# Tuning a nanobody against an NTF2-related export protein

The surface covered by this nanobody was a mostly helical face of an arthropod NTF2-related export protein, bordered by loops and short stretches of strand. It mixed hydrophobic side chains with polar and charged ones.

The target sequence: MSLNPQYEEIGKGFVQQYYAIFDDPVNRENVVHFYSATDSFMTFEGRQIQGAPKILEKVQSLSFQKISIVITTVDSQPTFDGGVLISVLGRLKCDDDPPHSFSQIFLLKPNGGSFLVAHDIFRLNIHNSA

The starting nanobody: QVQLQESGGGLVQPGGSLRLSCAASGRTDNTVGSSWFRQAPGKEREFVAVAIRSGDRTFYADSVQGRFTVSRDDAKNTVYLQMNSLKPEDTAVYYCAIFILREDGGFHLYWGQGTQVTVSA

Predicted complex (target, then binder):
Amino acid sequence: MSLNPQYEEIGKGFVQQYYAIFDDPVNRENVVHFYSATDSFMTFEGRQIQGAPKILEKVQSLSFQKISIVITTVDSQPTFDGGVLISVLGRLKCDDDPPHSFSQIFLLKPNGGSFLVAHDIFRLNIHNSA
Amino acid sequence: QVQLQESGGGLVQPGGSLRLSCAASGRTDNTVGSSWFRQAPGKEREFVAVAIRSGDRTFYADSVQGRFTVSRDDAKNTVYLQMNSLKPEDTAVYYCAIFILREDGGFHLYWGQGTQVTVSA
């Protein structure tokens, strides 16, 4: 079992591609093609969702909002099975709301010479104080 | 299974122009986007531009916005990078990359071998 020596390039390439698609409200749902019907798990603001069909439903629920995304930091690590763990920090602005920081984690799993998004964790960096 | 061939690099004076090409061979039916990255000596590889097939959208790094234009010729299976108003800091090896979706979910990422661009002061 070996680490993928191109983990940094793969991580940077993936993040750029993912958010370029996601930033376009007309084509945002096309990010679903990075996921698998059986092997992908998303946690979105604490809500757990499994499989590309359910992930598509979640992404479609967001399409009512104008979203502007700026990525500030991308960190990548190779995994021992040849995948890539990616941590993203950025800011997003929904509609007329103030911008919010967010964090997103992707795990790219190798799959027959390719990759799929096996894990995806998204959080707005909003800390409850009530 | 997919091979990418960059061309069009070379030596150019500041203010000059170059046009890079990236020709793809093999199965490219499900290409989502075609990107350009560059790597200067001693630096990490960085994003330059992308042409997204869906919606025919393009995106650029801030450092090249307004000077570089990415475009696609789907009939020739080729993506181009038109580089205008070149500066010494644009000196790098330029790589193309394409993302190809799998029908059952997931993607392939393919890289070219790179083409050298040198902008002499």

Numbering runs sequentially along each chain, rather than following an antibody scheme. All structures and binding outcomes here were computed predictions, with no measured affinities behind them.

At the start, the binder's CDR3 lay across target Ile10, Phe14 and Phe34, while its CDR1 and CDR2 met target Ile21 and the residues nearby. Every swap was made in the binder, and each mutant was built on, and compared with, the best design so far.

## 1. Ser54Arg

We begin in CDR2, where Ser54 packed against target Asn27 and hydrogen-bonded to it. With arginine there, the modelled interface improved greatly, and the swap was kept.

Arg54 still packed on Asn27 but now made the hydrogen bond through its backbone, while binder Val50 lost contact with target Gln16. The loop may have settled into a better position, though these small changes hardly explained so large a gain.

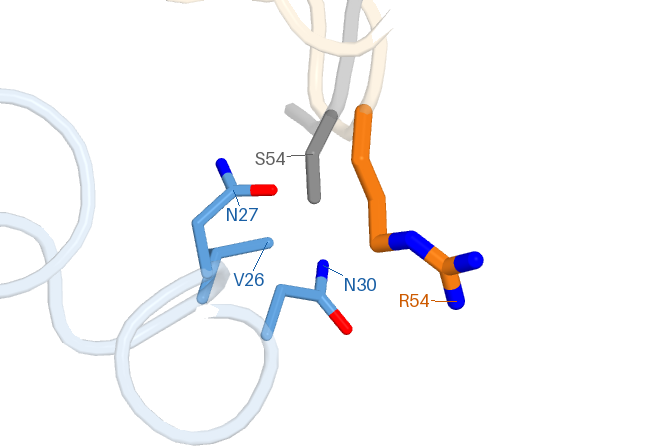
Ser54Arg beside target Val26, Asn27 and Asn30, with the old side chain gray, the new one orange and the target's residues blue. Here and below, any dashes link polar atoms that lie close in one sampled model; the description keeps to bonds found in a majority of the models.

## 2. Gly33Lys + Phe99Met

Gly33 in CDR1 only grazed target Gln17, whereas Phe99 in CDR3 rested on target Gly13, Phe14 and Gln17. The pair was predicted to destabilize the complex severely and was dropped.

No reliable binding arrangement emerged. A long, charged lysine may not have fitted where glycine had been, but the loss of the aromatic ring could also have mattered.

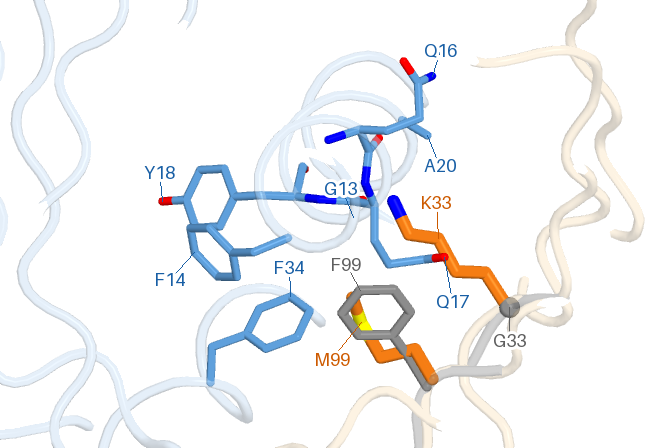
Gly33Lys + Phe99Met laid onto the earlier design's pose, near target Gly13, Phe14, Gln17 and Phe34.

## 3. Asp56Gly

Asp56 in CDR2 had no lasting contact with the target. Yet the modelled interface deteriorated sharply, so the aspartate stayed.

Gly56 made no steady contact either, but its neighbor Arg57 switched its salt bridge from target Asp24 to Asp23. Perhaps the aspartate had held the loop in a shape that flexible glycine could not maintain.

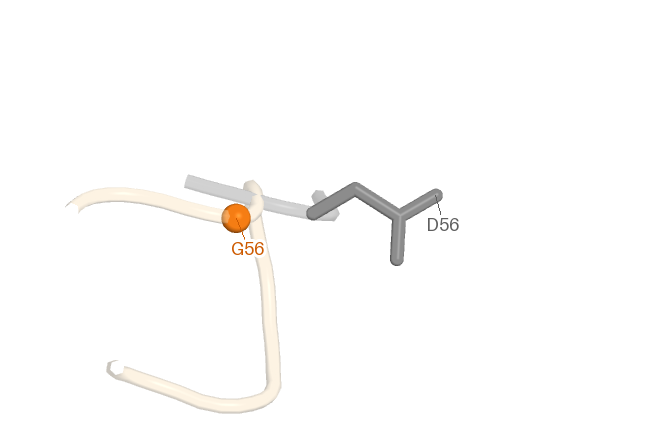
Asp56Gly, with no target residue close enough to be drawn.

## 4. Gly33Ala

This swap added just a methyl group to the CDR1 glycine that brushed target Gln17. It was predicted to destabilize the complex and was set aside.

Ala33 touched Gln17 just as lightly, so the contacts offered no explanation.

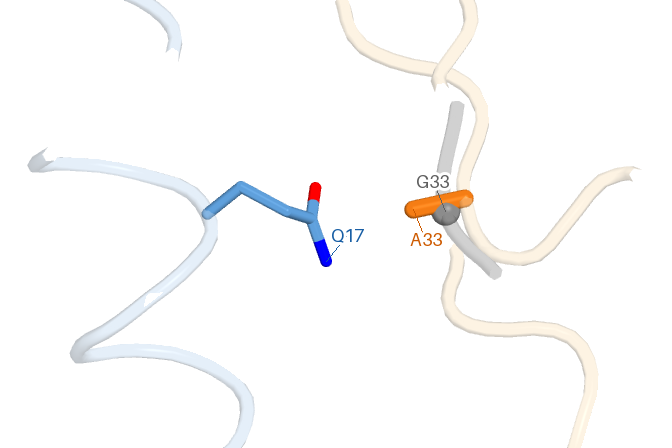
Gly33Ala next to target Gln17.

## 5. Val32Leu + Gly33Ala + Phe99Ile

Val32 in CDR1 packed on target Ile21, Gly33 skimmed target Gln17, and Phe99 in CDR3 covered target Gly13, Phe14 and Gln17. Together these swaps improved the modelled interface, and the mutant became the best design so far.

Leu32 reached target Phe34 as well as Ile21, Ile99 lay against Gln17 and Phe34, and Ala33 remained marginal. Binder Ser35 gained packing and a hydrogen bond with Gln17, and binder Ile52 took over from Arg54 in packing on target Asn27.

Two aliphatic side chains meeting on Phe34 plausibly made a snugger hydrophobic patch. No single swap could take the credit, but notice that an alanine unfavorable alone was accommodated among new neighbors.

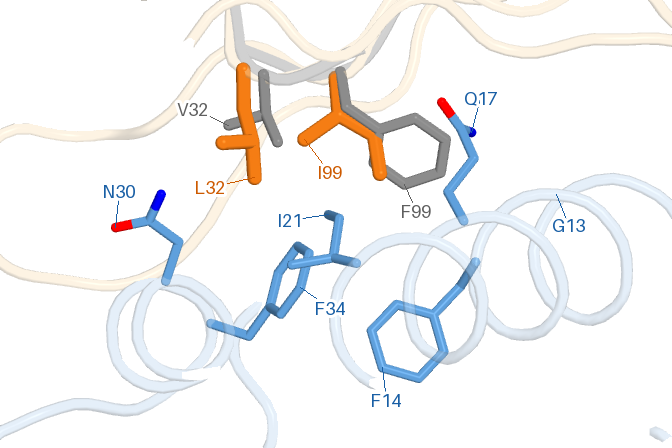
Val32Leu and Phe99Ile among target Gln17, Ile21, Asn30 and Phe34.

## 6. Ile99Val + Asp104Pro + Gly106Ser

All three positions lay in CDR3. Ile99 packed on target Gln17 and Phe34, Asp104 grazed target Ser36, and Gly106 shared a backbone-to-backbone hydrogen bond with target His33. A large destabilization of the complex was predicted, and none of the swaps was kept.

Val99 retained both partners, Pro104 had none, and Ser106 bonded to target Ser114 instead of His33. Binder Phe107 and His108 gained packing, while Ser35 and Arg102 lost some. Proline and serine both allow fewer backbone shapes than the residues they replaced, so the loop may have been bent away from His33.

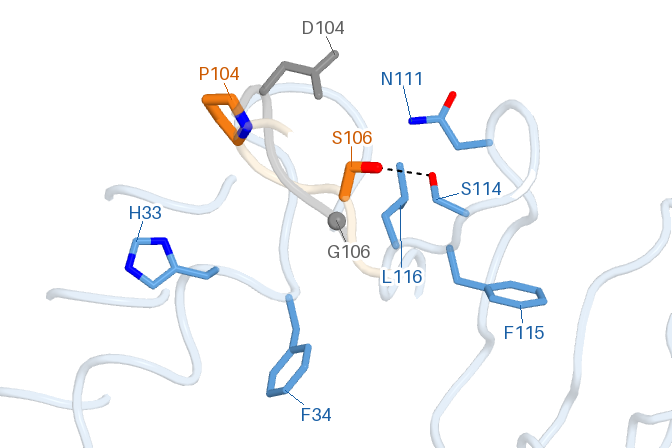
Asp104Pro and Gly106Ser near target His33, Asn111 and Ser114.

## 7. Arg102Ile + Gly105Asp

Staying in CDR3, Arg102 leaned on target Ser114, and Gly105 lightly touched target His33 and Tyr35. The modelled interface deteriorated, and the mutant was discarded.

Ile102 still packed on Ser114, while Asp105 only brushed target Ser36 and Asn111. Binder Arg54 regained its packing on target Asn27, but binder Gly106 lost the bond to His33. Removing the adjacent glycine may have strained the turn, although the two swaps were not separated.

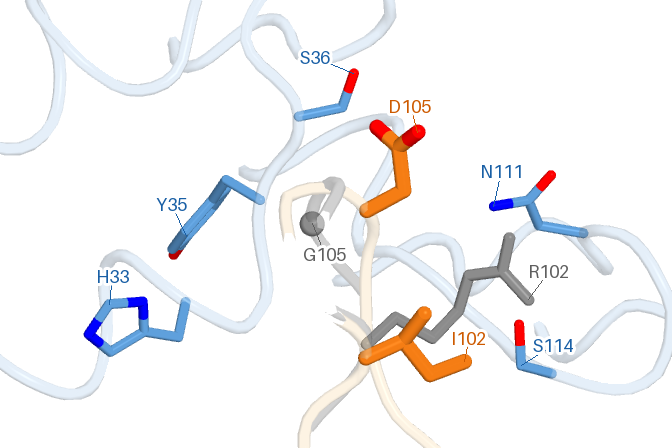
Arg102Ile + Gly105Asp with target His33, Tyr35, Ser36, Asn111 and Ser114.

## 8. Arg102His

Here the CDR3 arginine resting on target Ser114 was changed alone. Histidine was predicted to destabilize the complex, so arginine remained.

His102 scarcely reached Ser114. Lost packing may have contributed, or the ring may have suited the loop poorly; one weakened contact could not settle it.

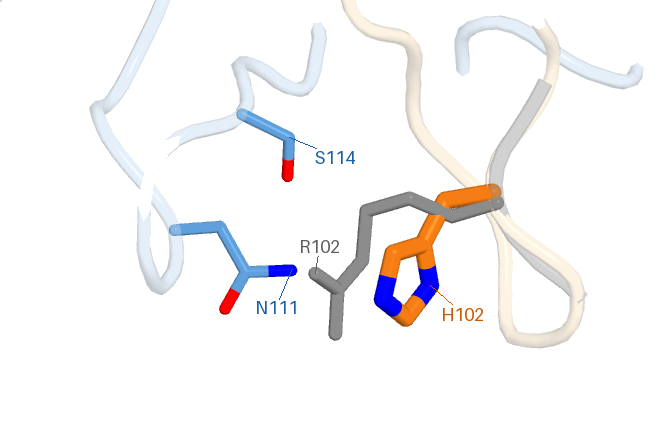
Arg102His beside target Asn111 and Ser114.

## 9. Asp104Gly + Gly106Ala

At the tip of CDR3, Asp104 skimmed target Ser36 and Gly106 held the backbone bond to target His33. This mutant's modelled interface deteriorated, and it went no further.

Gly104 grazed target Tyr35 and Ser36, and Ala106 brushed several residues without bonding to His33. As with Ser106, binder Phe107 picked up target Leu116, binder His108 packed on target Gly113, and binder Arg102 left target Ser114. The repeated pattern suggested that a side chain at 106 displaced the loop, though position 104 had changed both times too.

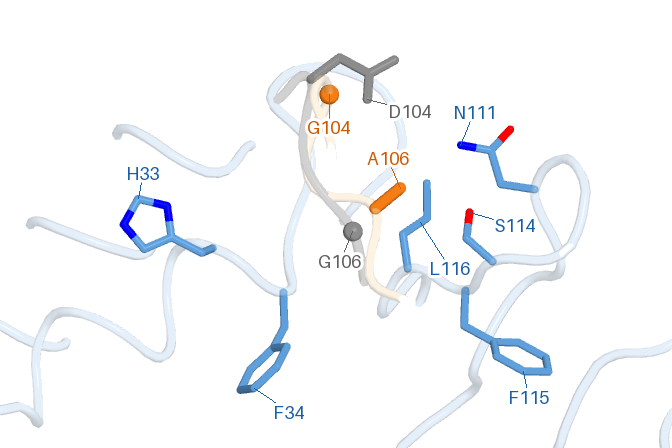
Asp104Gly + Gly106Ala near target His33, Ser114, Phe115 and Leu116.

## 10. Leu32Ile + Ala33Pro

Back in CDR1, Leu32 bridged target Ile21 and Phe34, while Ala33 barely met target Gln17. The prediction was for a less stable complex, and both swaps were rejected.

Pro33 packed on target Gln17, Ala20 and Ile21, with a backbone hydrogen bond to Gln17, but Ile32 lost steady contact altogether. Binder Ser35, Ile52 and Arg57 each lost packing. The framework gained some, yet brought binder Glu44 near the like charge of target Glu8. Proline's new contacts apparently could not repay these wider changes.

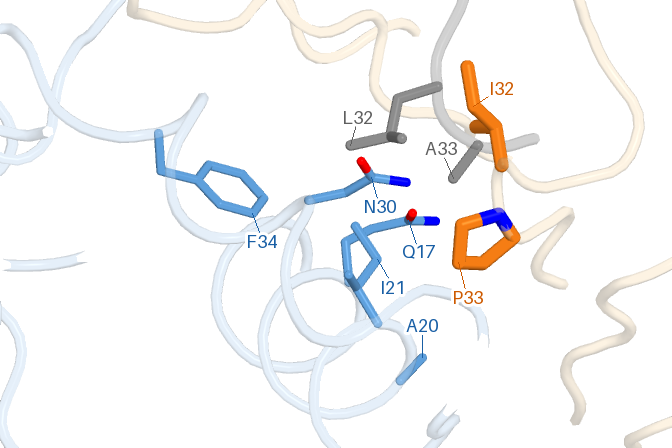
Leu32Ile + Ala33Pro facing target Gln17, Ala20, Ile21 and Phe34.

## 11. Leu109Gln

Leu109, late in CDR3, sat on target Ile10 and Gly13. With glutamine the modelled interface was essentially unchanged, and leucine was retained.

Gln109 still packed on Ile10 and added a hydrogen bond to its backbone. That bond may have offset the loss of some hydrophobic contact.

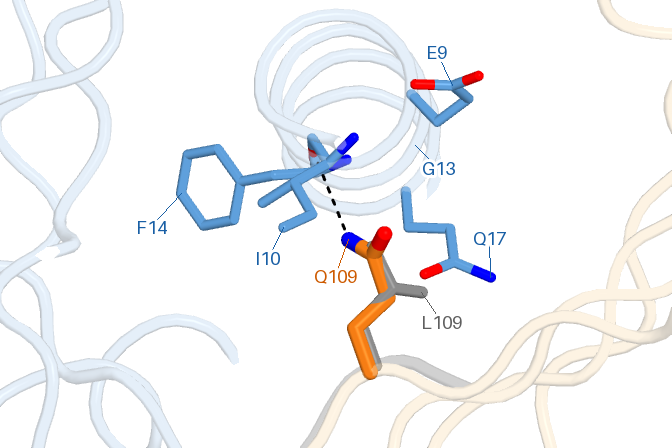
Leu109Gln against target Ile10 and Gly13.

## 12. His108Ala

His108 in CDR3 hydrogen-bonded to the backbone of target Gly113 and packed on target Ser114. Trimming it to alanine was predicted to destabilize the complex, so histidine stayed.

Ala108 only grazed Ser114. A methyl group offers neither the ring's reach nor its hydrogen-bonding nitrogens, which likely accounted for the loss.

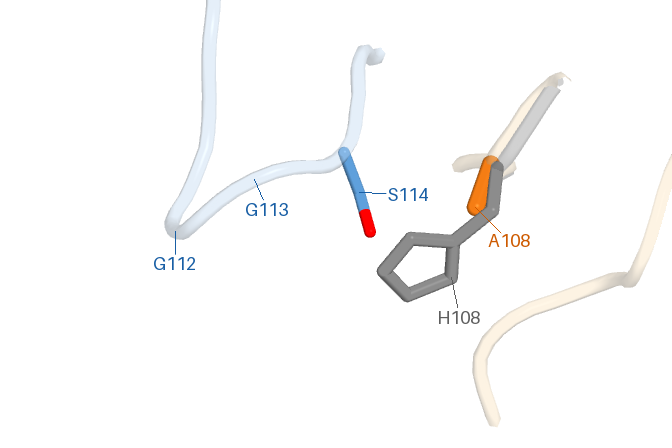
His108Ala beside target Gly112, Gly113 and Ser114.

## 13. Arg54Ser

This swap restored the original CDR2 residue, at a stage when Arg54 held target Asn27 only through a backbone hydrogen bond. The modelled interface neither improved nor deteriorated appreciably, and arginine was carried on.

Ser54 made the same backbone bond. Arginine's early advantage thus seemed to depend on its surroundings, perhaps fading once binder Ile52 supplied the packing on Asn27.

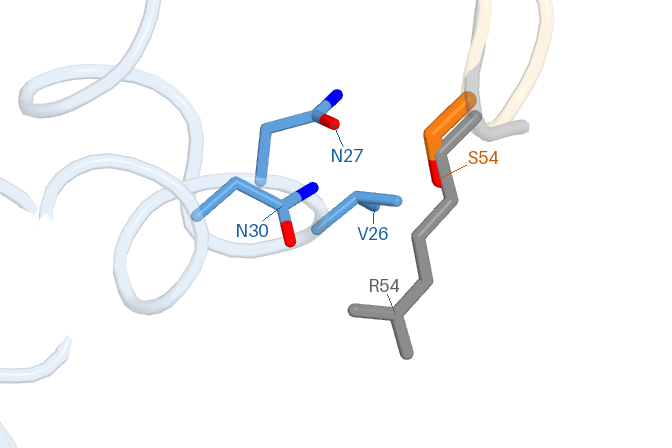
Arg54Ser near target Val26, Asn27 and Asn30.

## 14. Leu32Val + Arg57Pro + Leu101Asp

Each CDR received one swap. Leu32 packed on target Ile21 and Phe34, Arg57 lay on target Asp24 and Val26 and formed a salt bridge with Asp24, and Leu101 rested on target His33. The combination was predicted to destabilize the complex drastically and was abandoned.

The binder could not be placed with confidence. Shortening a hydrophobic side chain, removing a salt bridge and putting a charge at a packing position could each have contributed.

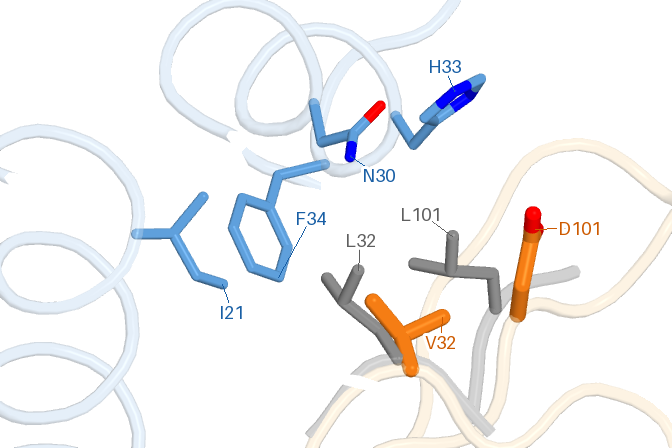
Leu32Val and Leu101Asp laid onto the earlier design's pose, with target Ile21, Asn30, His33 and Phe34.

## 15. Ile52Leu + Arg102Ile

Ile52 in CDR2 packed on target Ile21 and Asn27, and Arg102 in CDR3 on target Ser114. The pair was predicted to stabilize the complex, giving a new best design so far.

Leu52 kept both partners, Ile102 barely reached Ser114, and binder Arg54 gained packing on target Val26. Leucine's different branching may have eased the fit of CDR2, but neither swap was tested alone. Evidently, firm packing from position 102 onto Ser114 was not essential.

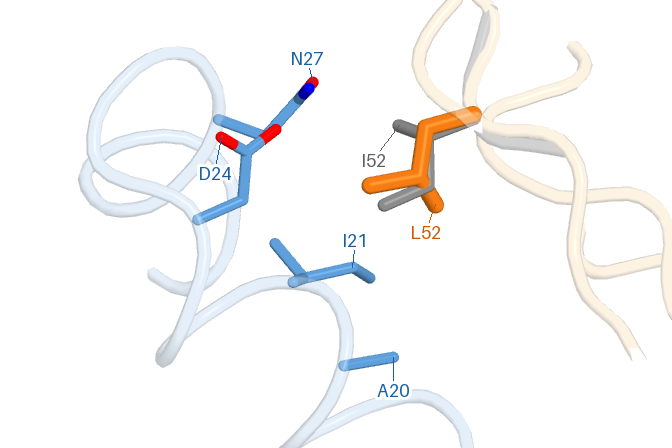
Ile52Leu among target Ala20, Ile21, Asp24 and Asn27.

## 16. Arg54Trp

Arg54 in CDR2 now lay on target Val26 while its backbone bonded to target Asn27. With tryptophan the modelled interface deteriorated, and arginine was kept.

Trp54 preserved the backbone bond but packed on target Asn30 instead of Val26, and binder Leu32 lost its own contact with Asn30. The bulky ring probably crowded a spot that small serine and flexible arginine had left free.

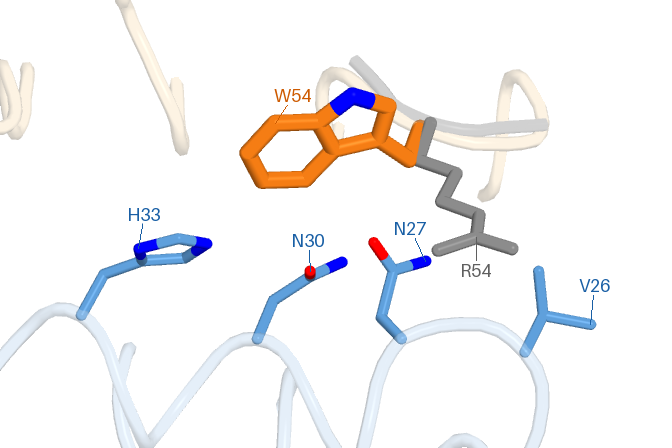
Arg54Trp with target Val26, Asn27, Asn30 and His33.

## What this target wanted from a binder

The overall best design came from mutant 15 and carried Val32Leu + Gly33Ala + Ile52Leu + Ser54Arg + Phe99Ile + Arg102Ile. Its modelled interface was confidently placed and greatly improved over the start.

Its sequence: QVQLQESGGGLVQPGGSLRLSCAASGRTDNTLASSWFRQAPGKEREFVAVALRRGDRTFYADSVQGRFTVSRDDAKNTVYLQMNSLKPEDTAVYYCAIIILIEDGGFHLYWGQGTQVTVSA

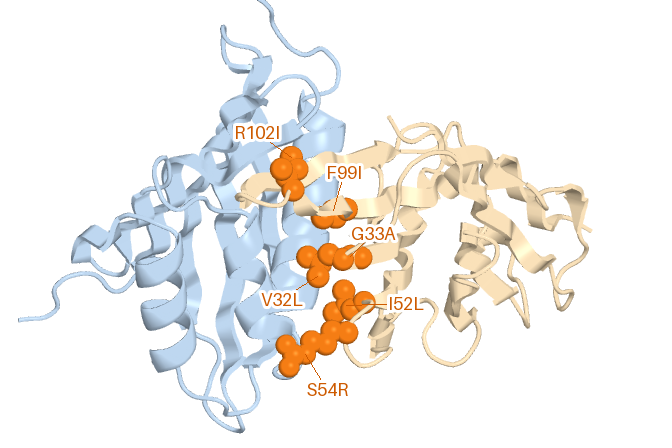
The whole final complex, with the target pale blue, the binder pale orange and the side chains that differ from the start as orange spheres.

The predictions favored a hydrophobic center, with binder Leu32, Ile99, Leu101 and Phe107 gathered around target Phe34, and binder Leu32 and Leu52 on target Ile21. Phe107, never varied, also packed on target Phe14, Leu108 and Phe115 and paired its backbone with Phe115.

Around that center, the favored designs had well-placed polar groups: binder Ser35 bonded to target Gln17, binder His108 to target Gly113, and binder Arg57 and Glu44 formed salt bridges with target Asp24 and Lys12. Glycines at binder 105 and 106 accompanied the backbone bond to target His33, and binder Asp56 was worth keeping despite making no steady contact. Binder position 109 accepted leucine or glutamine, and position 54 accepted arginine or, in one setting, serine.

The predictions argued against tryptophan at binder 54, histidine at 102, alanine at 108 and glycine at 56. More tentatively, because these came in combinations, they disfavored lysine or proline at binder 33, proline at 57, aspartate at 101 and any side chain at 105 or 106.